Changing a nanobody against a tetratricopeptide repeat protein

The target is a tetratricopeptide repeat protein from Bacteroidota.

Target sequence: MNTPPTRLQQLLAFYDADPNDAFTIYALATEYRAQEPEKAWGYYEKLLAEHPDYVGTYYHAGKLLEQFDKKNEAEKVYRTGLVVARKAGQQHAASELMQALNACLGLDYEDD

Starting nanobody, numbered sequentially rather than by an antibody scheme: QVQLQESGGGLVQAGGSLRLSCAVSGSWGLVYRMGWYRQAPGKQREFVASINSGGRAGYRDSVKGRFTISRDNAKNTVYLQMNSLKPEDTAVYYCNAFSPSPRNPGDFDFYWGQGTQVTVSS

This is the structural model for those sequences.
Amino acid sequence: MNTPPTRLQQLLAFYDADPNDAFTIYALATEYRAQEPEKAWGYYEKLLAEHPDYVGTYYHAGKLLEQFDKKNEAEKVYRTGLVVARKAGQQHAASELMQALNACLGLDYEDD
Amino acid sequence: QVQLQESGGGLVQAGGSLRLSCAVSGSWGLVYRMGWYRQAPGKQREFVASINSGGRAGYRDSVKGRFTISRDNAKNTVYLQMNSLKPEDTAVYYCNAFSPSPRNPGDFDFYWGQGTQVTVSS
């Protein structure tokens, strides 16, 4: 008769029971990203404010801000993410953030 | 690569207590959050309680103060202590786990046990 709850229903239940869990907030942002980007932004914003050491946030938050035509805000997010990723020793994340920052700034012309 | 097995269900009189266990096999260290859901006949499966890797618990309002979720890292087991049981608590109880996906980076997986029956008689 009854099926398991959807992924979103399960995430929302976990979130309602513990709204400060960084991974649950990140998973909600991921779940909303394609179809409801403004809702996804709300969860990334919460991560940036309350879990600034959660490295996974910065790339996706920056890309979403560019999608909203907010390049100045995207730049700030990428720069902050670079500092956080390097401090955490996460070289792969730092490389991806540097590439995203350079693309956001249009710096590929002057770097030779 | 997480498998969950519930146990500890049974028949109990209203006002009684029961402790459910959820044994986890496979990659215990990958599990970020464990929880309990329940499903009464003719109803949708509903959230009961969850606990994260750091021990922070959350509960459905109707069970707060009566149910306690806990974990034992040495036994790779999550427990649900159910006190002051009511006939309304009668359901199949399912253990649930939430972890990052090993196959799809940036995604996540949910795992379910097969359930254990709890019946609370008046």
């Amino acid at each position: 008769m009854n099926t398991p709850p959807t992924r979103l229903q399960q995430l929302l239940a976990f979130y309602d029971a513990d709204p400060n869990d960084a991974f649950t907030i990140y998973a909600l942002a991921t779940e909303y990203r394609a179809q409801e980007p403004e809702k996804a932004w709300g969860y990334y914003e919460k991560l940036l404010a309350e879990h600034p050491d959660y490295v996974g946030t910065y790339y996706h938050a920056g890309k979403l801000l560019e999608q909203f035509d907010k390049k100045n805000e995207a730049e700030k997010v990428y720069r902050t993410g670079l500092v956080v990723a390097r401090k955490a020793g996460q070289q792969h994340a730092a490389s991806e953030l540097m590439q995203a920052l350079n693309a956001c700034l249009g710096l590929d012309y002057e770097d030779d | 690569q997480v498998q969950l097995q519930e146990s500890g269900g049974g028949l109990v009189q209203a006002g009684g207590s029961l402790r459910l266990s959820c044994a986890v096999s496979g990659s215990w260290g990958l599990v970020y959050r464990m929880g309990w859901y329940r499903q009464a006949p003719g109803k949708q499966r509903e959230f009961v309680a969850s606990i994260n890797s750091g021990g922070r618990a959350g509960y459905r309002d109707s069970v707060k103060g009566r149910f306690t979720i806990s974990r034992d890292n040495a036994k790779n087991t999550v427990y649900l202590q159910m006190n002051s049981l009511k006939p309304e608590d009668t359901a199949v109880y399912y253990c649930n786990a939430f972890s990052p996906s090993p196959r799809n980076p940036g995604d996540f997986d949910f795992y379910w046990g097969q359930g254990t029956q709890v019946t609370v008689s008046s």

All structures and binding effects here are computed, and experiments would be needed to confirm them.

The first mutant is S53N, at a CDR2 serine with no lasting contact to the target. Predicted affinity increases over the starting design, and the change is kept. Asn53 makes no lasting contact either, so the contacts do not explain the gain.

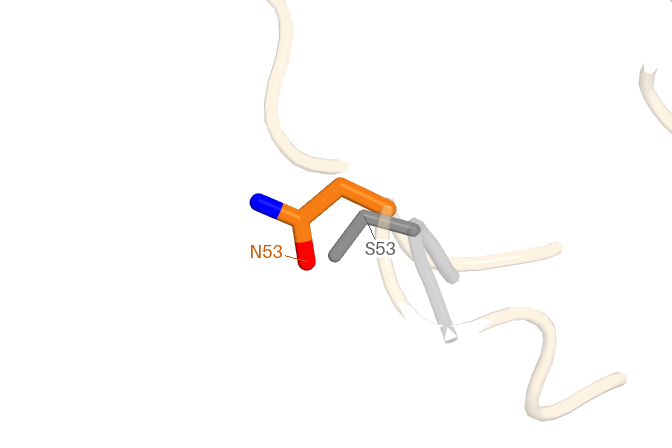
S53N, with the old side chain gray and the new one orange; target residues, blue in close-ups, are too distant to appear here. Throughout, dashed lines are the polar contacts of just the one model drawn; only those that persist from model to model count as bonds in the text.

Y32R/F110L changes two aromatic residues. In CDR1, Tyr32 hydrogen-bonds to target Asp21 and rests against Phe23; in CDR3, Phe110 lies against target Arg7, Gln10, Leu11 and Phe14. Predicted affinity decreases relative to the S53N design. Arg32 keeps only target Phe23 and Leu110 only target Gln10, so the lost hydrogen bond, the reduced packing or both may be responsible.

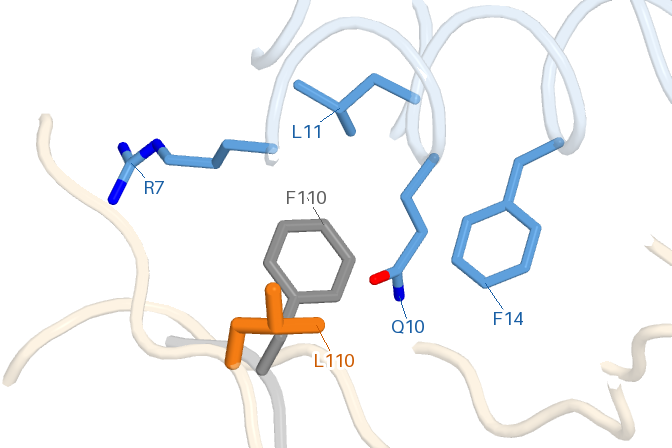
F110L with target Arg7, Gln10, Leu11 and Phe14.

Next comes G54T/F98Q/G106Y. Gly54 in CDR2 has no regular partner, while in CDR3 Phe98 meets target Leu11, Phe14, Phe23 and Ala27, and Gly106 grazes target Tyr26 and Thr30. There is a large decrease in predicted affinity. The complex cannot be modelled reliably, leaving no contacts from which to assign a cause.

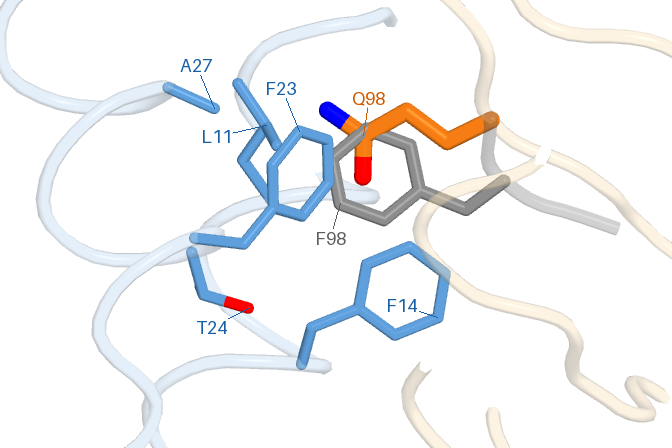
F98Q with target Leu11, Phe14, Phe23, Thr24 and Ala27.

N52Y/R56Y acts on CDR2, where Asn52 hydrogen-bonds to target Asp21 and Arg56 forms a salt bridge with target Asp18. Predicted affinity decreases sharply, and no dependable binding arrangement emerges. Two bulky, neutral rings may be a poor match for this acidic patch.

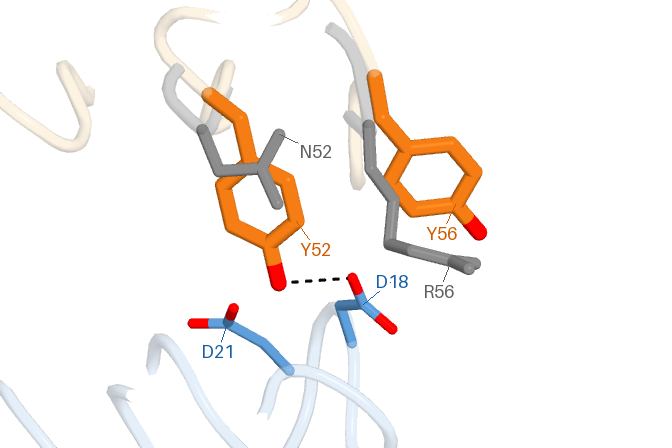
N52Y/R56Y with target Asp18 and Asp21.

F98Q/P100R/G106Y lies wholly in CDR3. It replaces Phe98 on the target's hydrophobic patch, Pro100 against target Phe23, and the lightly touching Gly106. Predicted affinity increases greatly, and all three changes join S53N in the best design so far.

Tyr106 now lies against target Tyr26, Tyr54 and Gly56 and hydrogen-bonds to that glycine's backbone. Gln98 retains target Phe14 and Phe23, and Arg100 still meets Phe23. Elsewhere, binder Arg56 gains a salt bridge to target Asp21, while binder Asp107 loses one to target Arg7. The added surface covered by the tyrosine plausibly helps. Yet F98Q and G106Y fare badly with G54T in place of P100R, so the credit belongs to the combination.

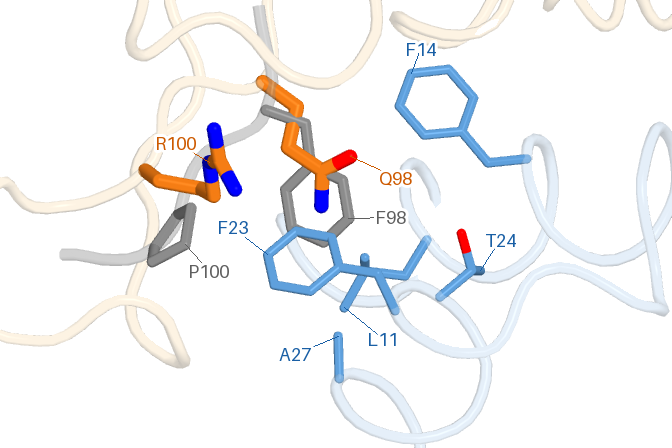
F98Q/P100R with target Leu11, Phe14, Phe23, Thr24 and Ala27.

R56S/Y106R/F110Y alters the arginine bridging target Asp18 and Asp21, the tyrosine beside target Tyr26, and the phenylalanine against target Leu11 and Phe14. Against the best design so far, predicted affinity decreases steeply. The nanobody has no reliable placement, perhaps because three separate contact points are disturbed at once.

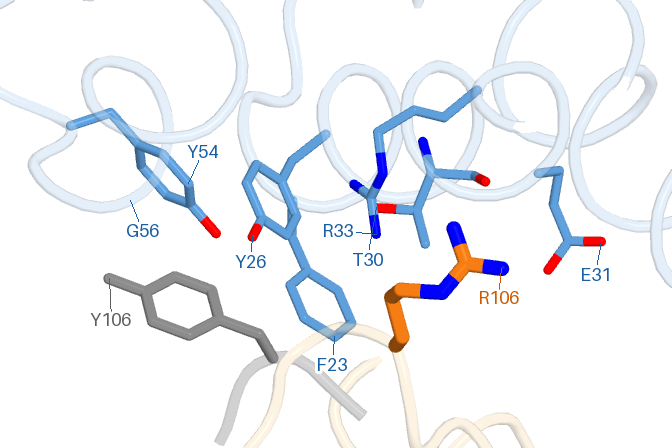
Y106R, laid onto the earlier design's pose, with target residues including Tyr26, Tyr54 and Gly56.

G29S adds a small side chain to a CDR1 glycine that has no consistent target partner. Predicted affinity is essentially unchanged, and the change is not kept. The serine finds no partner either, which probably explains the indifference.

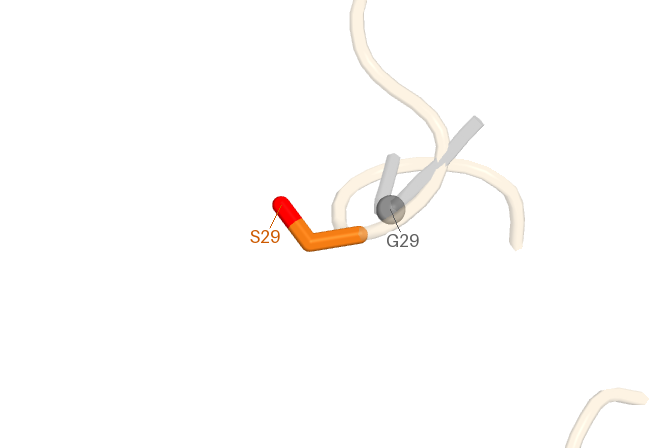
G29S, with no target residue near enough to draw.

In Y32E/S50G/D109S, the outgoing Tyr32 contacts target Asp21 and Phe23, Ser50 in CDR2 rests on target Phe14, and Asp109 in CDR3 brushes target Arg7. The result is a decrease in predicted affinity. Glu32 keeps target Phe23 but loses the hydrogen bond, Gly50 hardly reaches target Phe14, and Ser109 remains peripheral. Binder Arg56 also loses its bridge to target Asp21. Repulsion between the new glutamate and that aspartate is one possible cause.

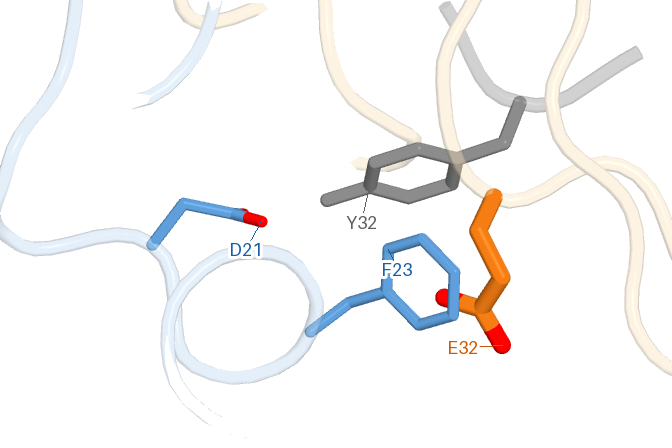
Y32E with target Asp21 and Phe23.

Y32F/R56H/Y59R removes the hydroxyl from Tyr32, a hydrogen-bond partner of target Asp21, and replaces both the salt-bridging Arg56 and Tyr59, a CDR2 residue skimming target Ala17. Predicted affinity decreases greatly, with no trustworthy model of the complex. Phenylalanine's ring cannot donate a conventional hydrogen bond and histidine is mostly neutral, so the target's aspartates may be left short of partners.

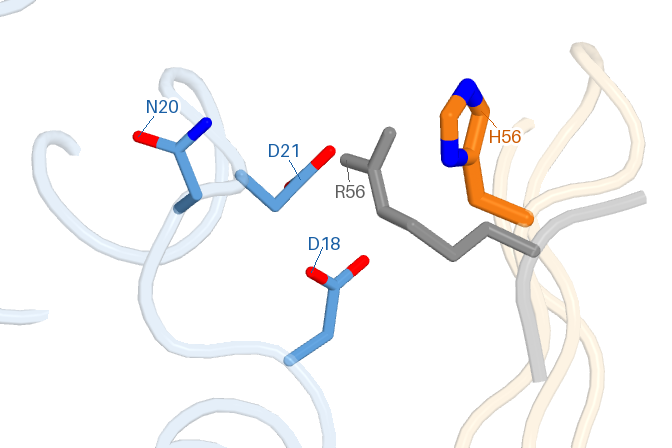
R56H with target Asp18, Asn20 and Asp21.

Y106F/F108I changes two CDR3 rings. Tyr106 hydrogen-bonds to the backbone of target Gly56, and Phe108 sits against target Arg7, Leu11, Phe23 and Ala27. A large decrease in predicted affinity follows. Phe106 keeps its neighbours and adds target Val55 but lacks the hydrogen bond. Ile108 keeps a backbone hydrogen bond to target Arg7 while losing the packing against Arg7 and Leu11, and binder Asn52 lets go of target Asp21. Even conservative changes can remove specific contacts, and any of these losses could matter.

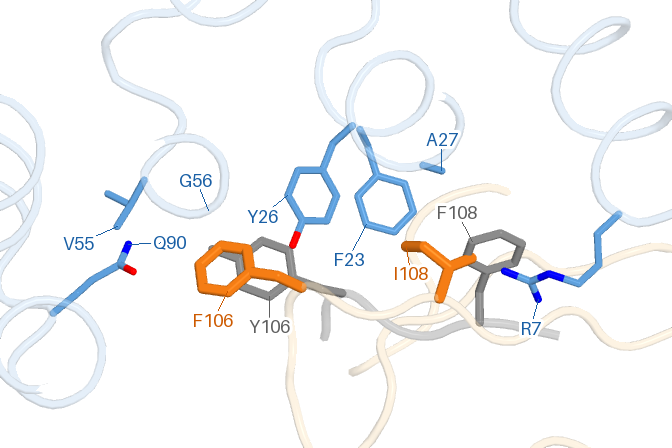
Y106F/F108I with target residues including Arg7, Phe23, Tyr26, Ala27 and Gly56.

M34V/N52I replaces Met34, a CDR1 residue without stable target contact, and Asn52, which hydrogen-bonds to target Asp21. Predicted affinity increases, and both changes are carried forward. Val34 stays out of the interface and Ile52 only grazes the aspartate. Meanwhile, binder Arg33 gains a hydrogen bond to target Thr24 and loses its salt bridge to Asp18. A local rearrangement may help, but the contacts give no clear explanation.

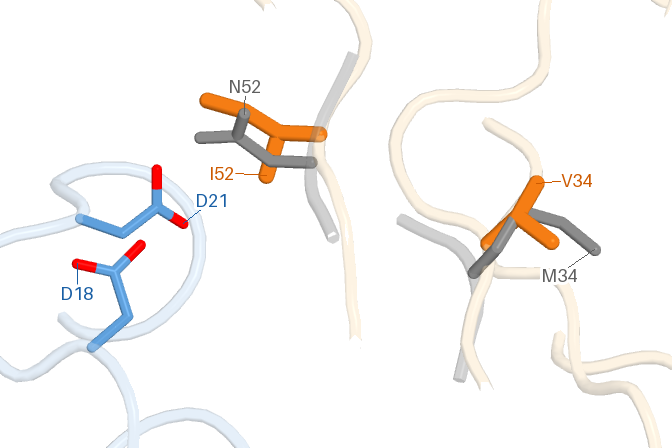
M34V/N52I with target Asp18 and Asp21.

G54T/A57P changes two CDR2 residues that lack persistent target contacts. Compared with the new best design so far, predicted affinity holds about level, and neither change is adopted. Neither new residue engages the target. G54T thus appears tolerable here, although it belongs to an earlier mutant that fares badly.

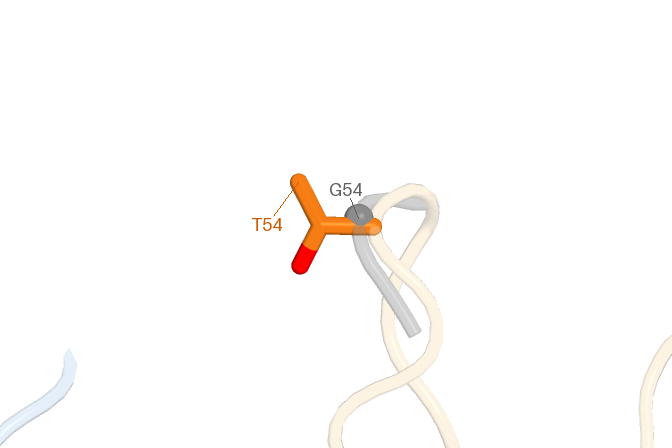
G54T, with no target residue within drawing range.

G29S/A57P pairs changes in CDR1 and CDR2, again at residues with no settled target partner. Predicted affinity stays about the same, so both are left behind. Ser29 and Pro57 form no regular contacts and seem to add nothing.

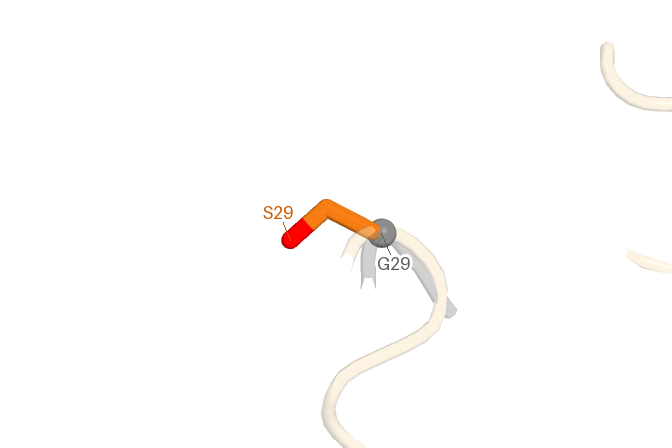
The G29S change, without any target residue close enough to show.

In G58W/N96S/R100L, the original Gly58 of CDR2 just reaches target Ala17, Asn96 of CDR3 hydrogen-bonds to target Gln10, and Arg100 leans on target Phe23. Predicted affinity decreases sharply. Trp58 does add packing with target Ala17 and Asp18 and a hydrogen bond to the Ala17 backbone, while Ser96 and Leu100 keep their predecessors' partners. However, framework Phe47 loses target Ala13 and Phe14, and binder Tyr32 loses its packing against target Asp21. The bulky tryptophan may displace its neighbours, though the other changes could also contribute.

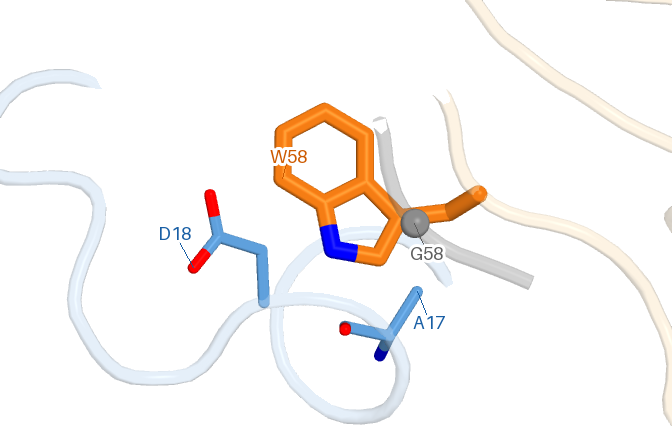
G58W with target Ala17 and Asp18.

G29S is now tried alone in the design carrying M34V/N52I, where Gly29 still lacks a target partner. No appreciable shift in predicted affinity results, and glycine stays. The serine again appears to lie outside the interface.

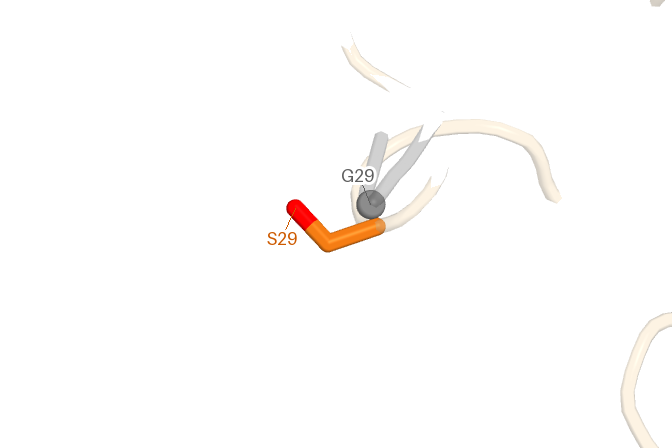
G29S, with the target too far away to be drawn.

R56K/P105F replaces the arginine bridging target Asp18 and Asp21 and a CDR3 proline that brushes target Phe23. Predicted affinity decreases by a wide margin. Lys56 bridges only to target Asp18, and Phe105 makes no sustained contact. Arginine's broad guanidinium group may span two carboxylates better than lysine's amine, but losing the proline could also loosen CDR3.

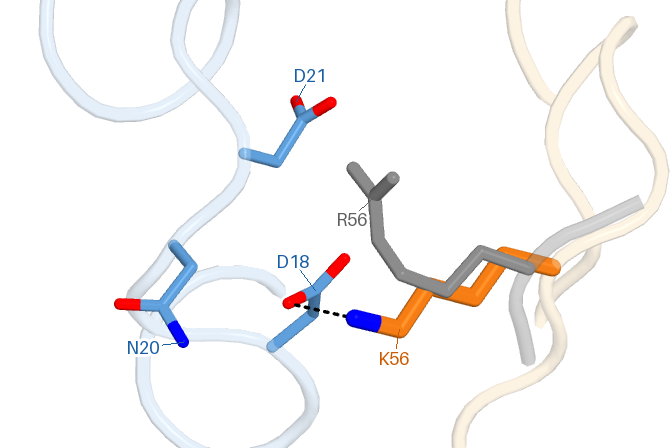
R56K with target Asp18, Asn20 and Asp21.

The best design overall carries M34V/N52I/S53N/F98Q/P100R/G106Y. Its predicted affinity is far higher than that of the starting nanobody, and its interface is modelled with confidence.

Final sequence: QVQLQESGGGLVQAGGSLRLSCAVSGSWGLVYRVGWYRQAPGKQREFVASIINGGRAGYRDSVKGRFTISRDNAKNTVYLQMNSLKPEDTAVYYCNAQSRSPRNPYDFDFYWGQGTQVTVSS

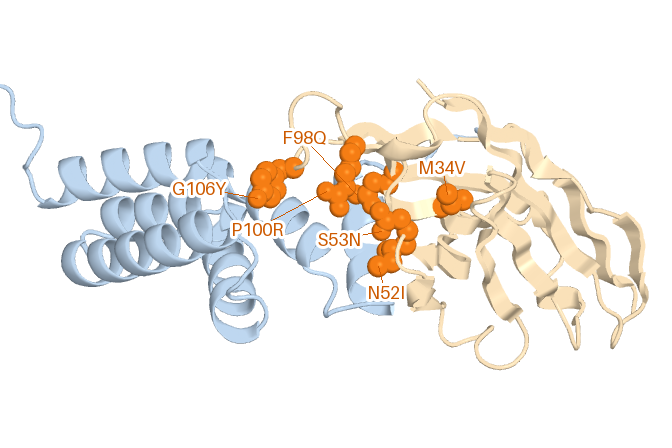
The final complex, with the target pale blue, the binder pale orange and side chains that differ from the start as orange spheres.

Against this target, the predictions favor aromatic cover for the helical surface around Leu11, Phe14, Phe23 and Ala27. Binder Phe108 and Phe110 supply it, supported by framework Tyr37 and Phe47. They also favor Tyr106, introduced together with Gln98 and Arg100, whose ring and hydroxyl suit the site formed by target Tyr26, Tyr54 and Gly56.

At the target's acidic Asp18 and Asp21, the favored partners are positive charges and hydrogen-bond donors: binder Arg56, Arg33 and Tyr32. Nearby, Asn53 and the pairing of Val34 with Ile52 help for less evident reasons.

The predictions argue against putting a negative charge beside those aspartates, trading the CDR3 rings for aliphatic side chains, or adding bulk at binder position 58. Every mutant replacing Tyr32, Arg56, Tyr106, Phe108 or Phe110 has lower predicted affinity, although each carries several changes, so the individual contributions remain inferences.